Designing a minibinder against DNA polymerase III subunit delta

The target is the delta subunit of DNA polymerase III from Gemmiger, or possibly one domain of it.

Target sequence: MTADMIQQLGTVTLDADTFEMVELVVSGRIEQAQKRLKTLLELQNDPIMITGALIGNYLDLYRVLQGRRSRRSLADVAKDFGYGGKWSYRLGKTEKTASRFKRHQLEQCLCILQKLDLDLKGSKLDADLLMQKALCELALAGRSSC

Starting binder, 66 residues: GEEFHEIFRSIYRKLVRLLKRRGNSNSDLKKQAENLLDAFDDNDDDDIEKALRRLLKIIDAVQDSS

Predicted starting complex, target first:
Amino acid sequence: MTADMIQQLGTVTLDADTFEMVELVVSGRIEQAQKRLKTLLELQNDPIMITGALIGNYLDLYRVLQGRRSRRSLADVAKDFGYGGKWSYRLGKTEKTASRFKRHQLEQCLCILQKLDLDLKGSKLDADLLMQKALCELALAGRSSC
Amino acid sequence: GEEFHEIFRSIYRKLVRLLKRRGNSNSDLKKQAENLLDAFDDNDDDDIEKALRRLLKIIDAVQDSS
Repeated sequence: MTADMIQQLGTVTLDADTFEMVELVVSGRIEQAQKRLKTLLELQNDPIMITGALIGNYLDLYRVLQGRRSRRSLADVAKDFGYGGKWSYRLGKTEKTASRFKRHQLEQCLCILQKLDLDLKGSKLDADLLMQKALCELALAGRSSC
Repeated sequence: GEEFHEIFRSIYRKLVRLLKRRGNSNSDLKKQAENLLDAFDDNDDDDIEKALRRLLKIIDAVQDSS
């Protein structure tokens, strides 16, 4: 098995694993999301890579939500934001989850994850604490009124 | 309602314990975390969501000051 094939498998697996965490958070199953995060860290996934995958998940949600509010199809959204030939897989699974957010909630989530990315690079606090804090913040952002 | 209340209490305790363990170089922060946990466990009527948001801001302040 080539290094490229191993990396491709890891990337697909990580994106799917982080999207499962997002769905757990959105549905209020935060303790299960925390366990999934702990498993990813114990499997020695880089916290920065996990954060990048989460950012990608929330960007997909944001773009789909904006597209729905502007009455654009998923194909249009994919074209607008430069998704490749895998857009149907990537955006299709996000549609139901995206409808549960308001735009400002997703913007807040992206800000939370951007700060997490910066903090992981310069923090004296442990990655475990920072990641669990961010997961909690993501859960609270989805609970804001309206 | 009460399901989220207990989940949030569990998360609060986890975050405080992580903060206490990882903040060993700051005795004031560690003491504050211990006090937060003790007060939290003794008080049944707290708005747990508000308390959790306050805790998150404390962690932010520690992170940003370092």

The site is mostly helical. The target's nonpolar I30, L125, L129, C136 and L140 lie among polar and charged residues such as E31, Q132, K133 and R143, and the binder meets them with its helices 1 and 3. All structures and outcomes here are computed predictions, untested by experiment.

Substitutions are always in the binder. Each round modifies the running best, initially the starting design, and its substitutions carry forward only if they bring a predicted gain.

1. Problem: What do I7A in helix 1 and S66V at the tail do? Solution: Predicted binding is essentially unchanged. Alanine still reaches target I30, and valine rests against target K124 as serine did, suggesting that position 7 needs little bulk.

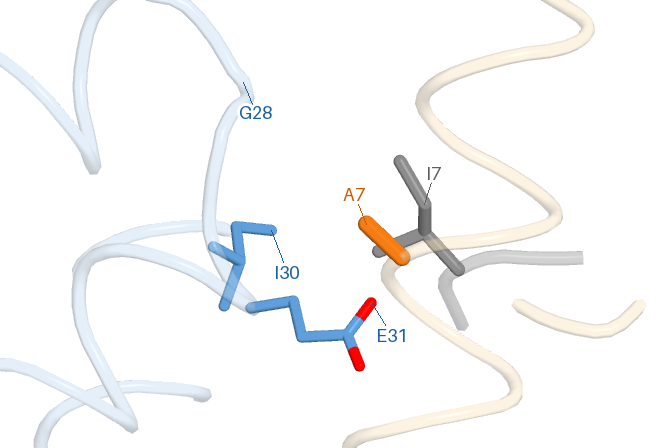
I7A beside target G28, I30 and E31, with the old side chain gray, the new one orange and target residues blue. These views use one predicted model apiece and draw its polar contacts as dashes; the text counts only contacts that most of the models share.

2. Problem: How does L18F in helix 1 fare? Solution: It brings a large predicted gain and becomes the running best. Leucine lay against target L129 and Q132, whereas phenylalanine meets the target loop at K124 and L125. The binder shifts, and its E3 gains hydrogen bonds to the backbone of target I30 and E31. The broad ring plausibly suits the loop's leucine and the hydrocarbon stem of its lysine, though the benefit may also come from the new placement.

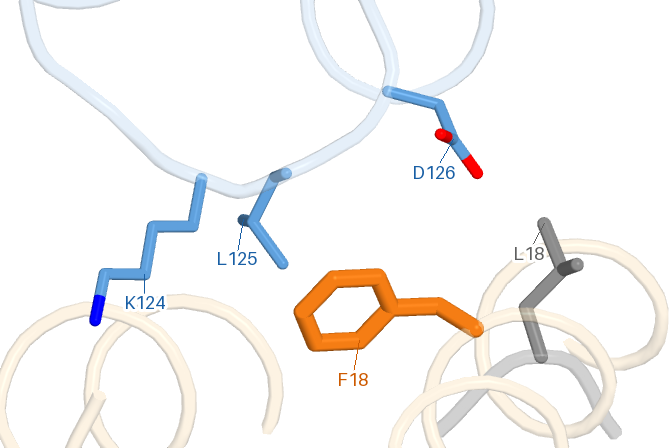
L18F near target K124, L125 and D126, with the old binder laid onto the new pose.

3. Problem: What follows from F4V in helix 1 and L56E in helix 3? Solution: A large predicted loss follows, with no reliable placement of the binder. F4 had covered target I30 and R143, and L56 lay along target K133. Glutamate might seem a partner for that lysine, but its charge may be unwelcome in a spot that leucine filled.

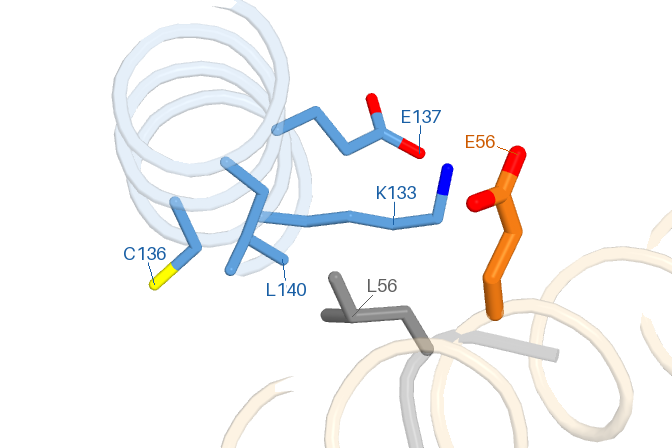
L56E, superposed on the earlier pose, with target K133, C136, E137 and L140.

4. Problem: What happens with R17N in helix 1 and V62W in helix 3? Solution: The pair is predicted to impair binding greatly. Position 17 has no lasting target contact in either form, and tryptophan presses on target L125, which valine only grazed. Elsewhere, binder F4 leaves target I30, and binder K14 trades a hydrogen bond with target Q132 for a salt bridge with D128. Added bulk at one end may unsettle the rest.

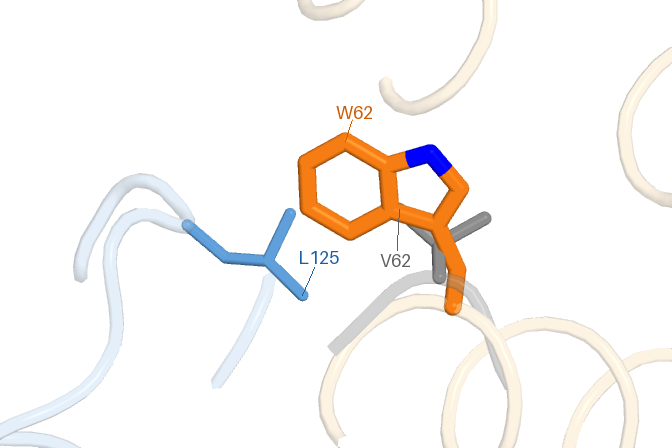
V62W beside target L125.

5. Problem: What is the effect of S10N, R21K and R22N in helix 1 with D60N in helix 3? Solution: The predicted loss is large. Position 10 gives up its hydrogen bond to target Q132, position 21 its salt bridge to target D126, and position 22 a faint touch on target K124. N60 has only a hydrogen bond to target K133, where aspartate paired with both K115 and K133. The lost charge pairs are a likely cause.

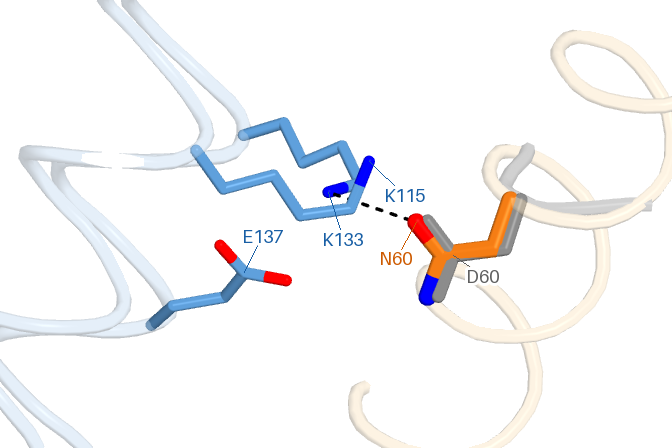
D60N with target K115, K133 and E137.

6. Problem: How do F4H and L56R affect the design? Solution: They cause a large predicted loss, leaving the binder's position uncertain. Polar side chains replace the nonpolar ones that met target I30, R143 and K133. Arginine would also bring positive charge near target K133, a possible source of repulsion.

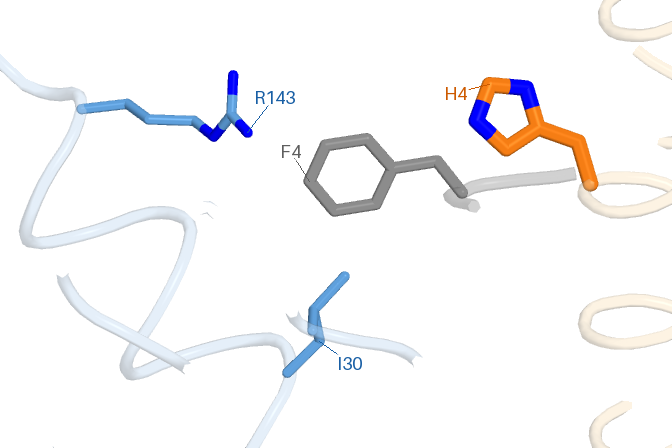
F4H, overlaid on the earlier pose, with target I30 and R143.

7. Problem: What comes of E3Y in helix 1, R53W and V62Y in helix 3, and S66W at the tail? Solution: They are predicted to impair binding severely, and no trustworthy complex emerges. Tyrosine probably cannot reproduce glutamate's hydrogen bonds to the backbone of target I30 and E31. The other rings may crowd target L140, L125 and K124, which the old residues touched or skimmed.

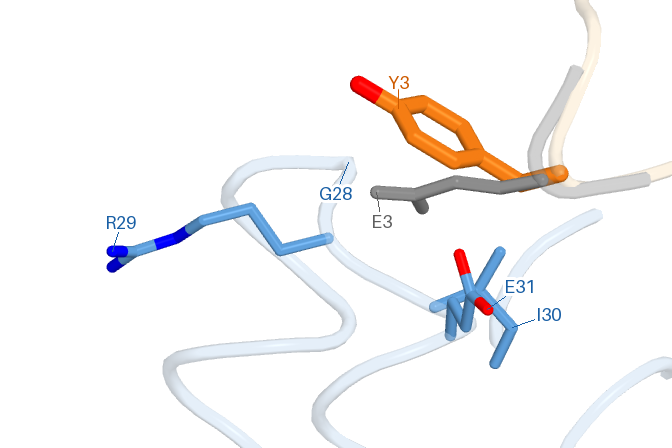
E3Y beside target G28, R29, I30 and E31.

8. Problem: What about K14F and R22S in helix 1 with L52F and L56F in helix 3? Solution: The result is a large predicted loss, without a dependable pose. K14 had hydrogen-bonded to target Q132, which a phenylalanine side chain cannot do, while R22 only brushed target K124. The leucines sat against target C136 and K133, where rigid rings may fit poorly.

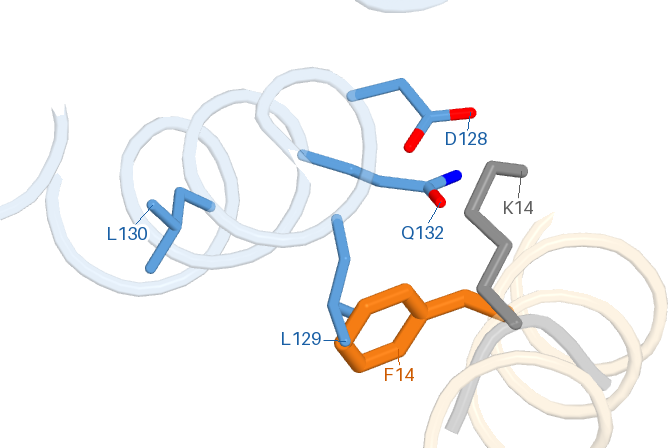
K14F, placed on the earlier pose, with target D128, L129, L130 and Q132.

9. Problem: What do F4I, S10N, Y12F and V16M, all in helix 1, do? Solution: Predicted binding stays about level. Isoleucine loses target I30 and only skims R143, N10 drops the hydrogen bond to target Q132, and positions 12 and 16 remain out of steady contact. Neither the ring at 4 nor serine's bond appears essential here.

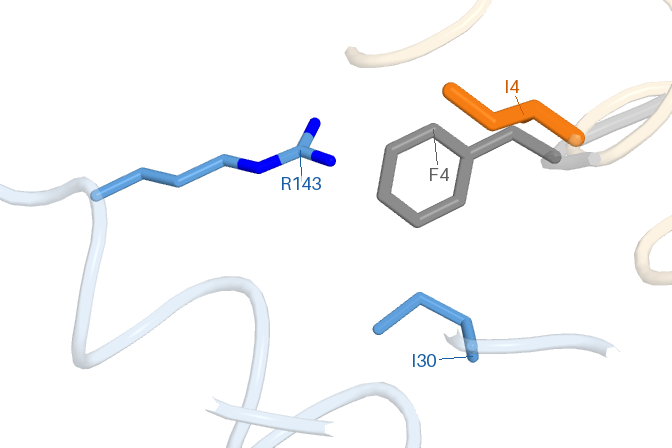
F4I with target I30 and R143.

10. Problem: How does the binder respond to I7D, S10H and K14Y in helix 1 plus E49Q in helix 3? Solution: It suffers a large predicted loss and cannot be placed with confidence. I7 had touched target I30 and Q34, S10 and K14 bonded to target Q132, and E49 leaned on target L140. A charged aspartate beside the nonpolar target I30 is one plausible culprit.

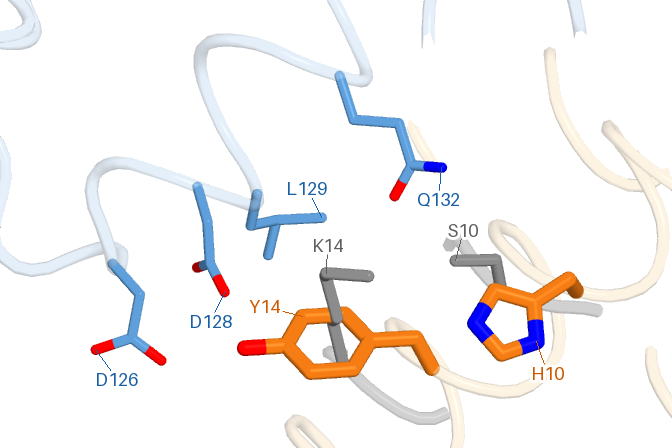
K14Y and S10H, superposed on the earlier pose, with target D126, D128, L129 and Q132.

11. Problem: What results from F4I, F18H and R22K in helix 1 with I59L in helix 3? Solution: The set is predicted to impair binding sharply. Position 4 loses steady contact, and histidine keeps target L125 but loses K124, which position 22 still only grazes. L59 adds target L129 to its contact with K133. Since F4I was tolerated in round 9, suspicion falls on the others, particularly the smaller, more polar ring at 18.

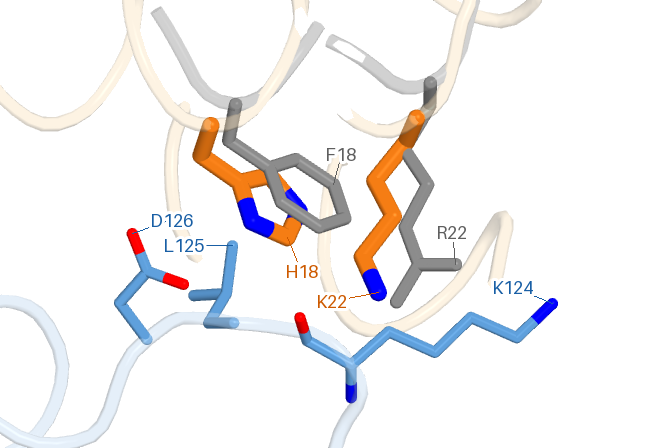
F18H and R22K near target K124, L125 and D126.

12. Problem: What happens when E6R and I7A are combined in helix 1? Solution: They are predicted to improve binding, and both enter the running best. E6 had no steady partner, whereas arginine forms a salt bridge with target E31. Alanine keeps target I30 and releases Q34. I7A came with no net change in round 1, so the new charge pair is the likelier cause, although neither substitution is tested alone.

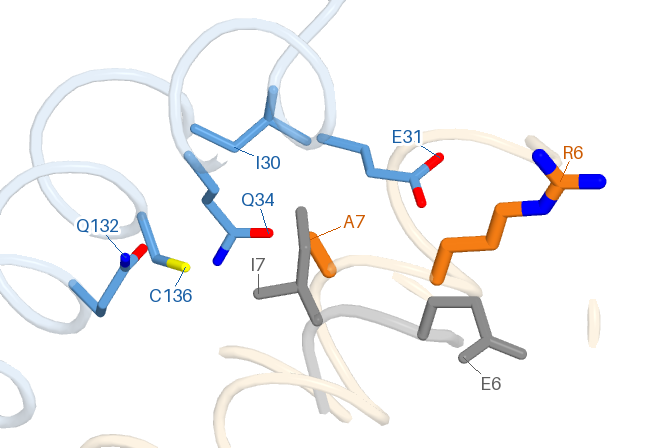
I7A and E6R with target I30, E31, Q34, Q132 and C136.

13. Problem: How do F4Y and L15M in helix 1, E49Y in helix 3 and S66K at the tail fare? Solution: They produce a large predicted loss, and the pose becomes unreliable. E49Y removes the charge that paired with target R143, and S66K puts a positive charge where serine met target K124. Either could matter, as could disturbing F4's fit against target I30, A139 and R143. L15 had only slight contact with target L129.

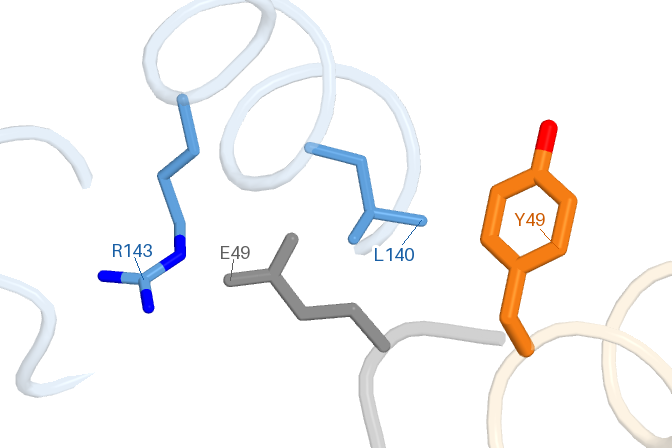
E49Y, overlaid on the earlier pose, with target L140 and R143.

14. Problem: What is the effect of I11L and K14I in helix 1, L56I in helix 3 and S66L at the tail? Solution: They give a predicted gain, and all four join the running best. Position 11 trades target L129 for C136 while keeping Q132 and K133. I14 forfeits lysine's salt bridge with target D128 but lies against D128, L129 and Q132. I56 retains target K133, C136 and E137, and L66 stays on target K124 without the earlier backbone hydrogen bond. A closer nonpolar fit may explain the gain, which belongs to the group.

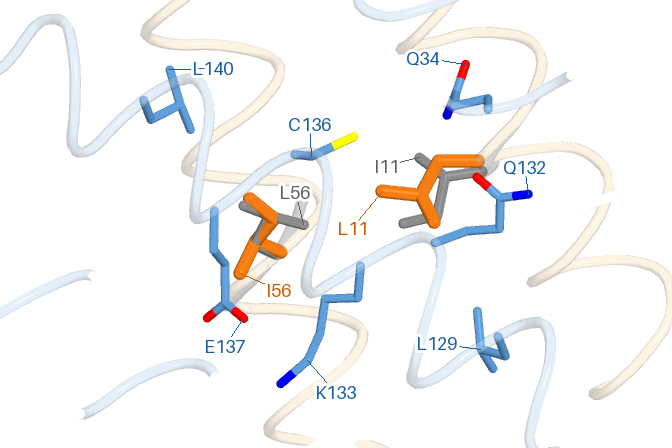
I11L and L56I among target Q34, L129, Q132, K133, C136, E137 and L140.

15. Problem: What follows from E3M and R21K in helix 1 with L52P and I59R in helix 3? Solution: The predicted loss is large, with no convincing placement. Methionine cannot make glutamate's bonds to the target backbone, and lysine at 21 did not hold target D126 in round 5. Proline probably distorts the helix facing target C136 and L140, while arginine brings charge to where isoleucine met target L129 and K133.

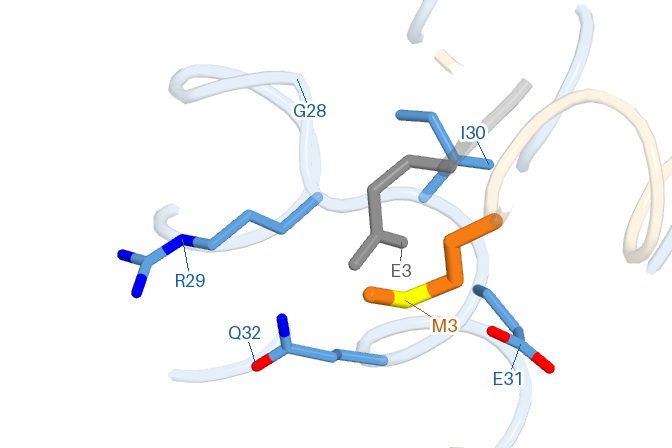
E3M, placed on the earlier pose, with target G28 through Q32.

16. Problem: What do I14Y and R22Q in helix 1 do alongside I56W and I59V in helix 3? Solution: They are predicted to impair binding greatly. Y14 and V59 keep their neighbors, Q22 leaves target K124, and W56 extends to target L140. However, binder L11 loses target C136, and binder E3 and A7 lose hydrogen bonds to target I30 and Q34, respectively. The large rings may be nudging helix 1 out of place.

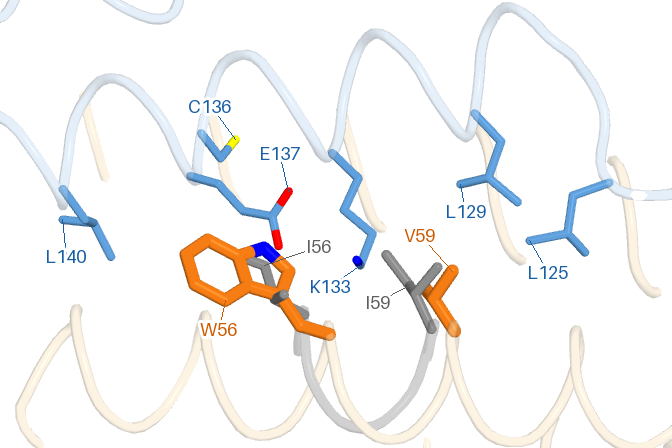
I56W and I59V with target L125, L129, K133, C136, E137 and L140.

17. Problem: What comes of L15F and R22N in helix 1 with K30A and D38S in helix 2? Solution: There is no clear predicted change. Phenylalanine rests on target L129 as leucine did, N22 sheds only a marginal contact with target K124, and the helix 2 positions have no steady target partner before or after.

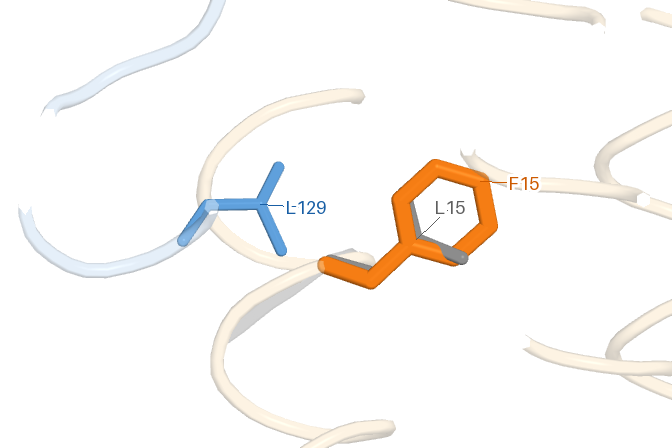
L15F beside target L129.

18. Problem: How do A7Y and I14L in helix 1 fare with L52V and R53F in helix 3? Solution: They bring a large predicted loss. Tyrosine reaches beyond target I30 to hydrogen-bond with Q132 and the C136 backbone, and L14 keeps the same neighbors. Yet V52 loses target L140 and F53 scarcely reaches it. Poorer coverage of that leucine, or crowding by tyrosine, may outweigh the added bonds.

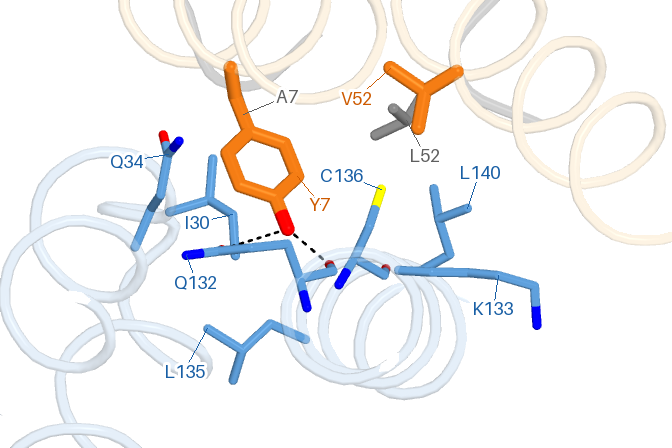
A7Y and L52V with target I30, Q34, Q132, K133, L135, C136 and L140.

The best design overall comes from round 14 and carries E6R, I7A, I11L, K14I, L18F, L56I and S66L. It shows a large predicted gain over the start, and its interface is modelled with confidence.

Final sequence: GEEFHRAFRSLYRILVRFLKRRGNSNSDLKKQAENLLDAFDDNDDDDIEKALRRLIKIIDAVQDSL

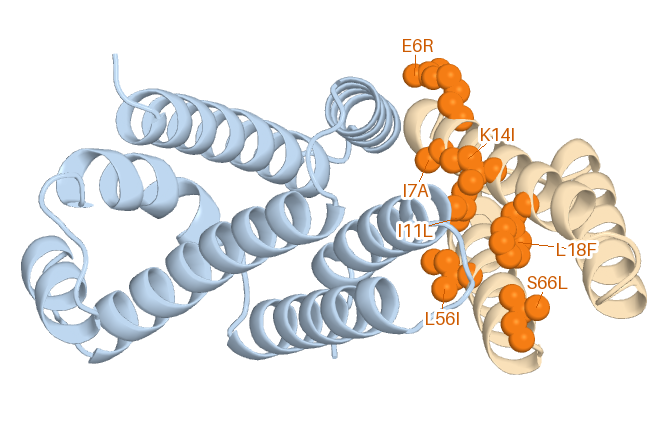
The final complex, with the target pale blue, the binder pale orange and side chains that differ from the start as orange spheres.

For this target, the predictions favor two helices with a center of medium-sized aliphatic side chains: binder L11, I14, L52, I56 and I59, covering target L129, Q132, K133, C136 and L140. The best-supported single choice is phenylalanine at binder position 18, against the target loop around L125. Binder F4 and A7 cover target I30, although isoleucine appears tolerated at either position.

Around that center, the predictions favor matched polar partners. Binder E3 hydrogen-bonds to the target backbone at I30 and E31, and binder Q63 to target D119 and S123. Binder R6, R21, E49 and D60 pair with target E31, D126, R143 and K133, respectively.

What to avoid is less certain, because every predicted loss involves several substitutions. On the binder, the predictions disfavor designs with charged or aromatic residues at 56, aromatic residues at 14 or 62, or replacements for E3, R21, E49, L52 or D60. Extra contacts from a bulkier side chain do not by themselves mean better predicted binding.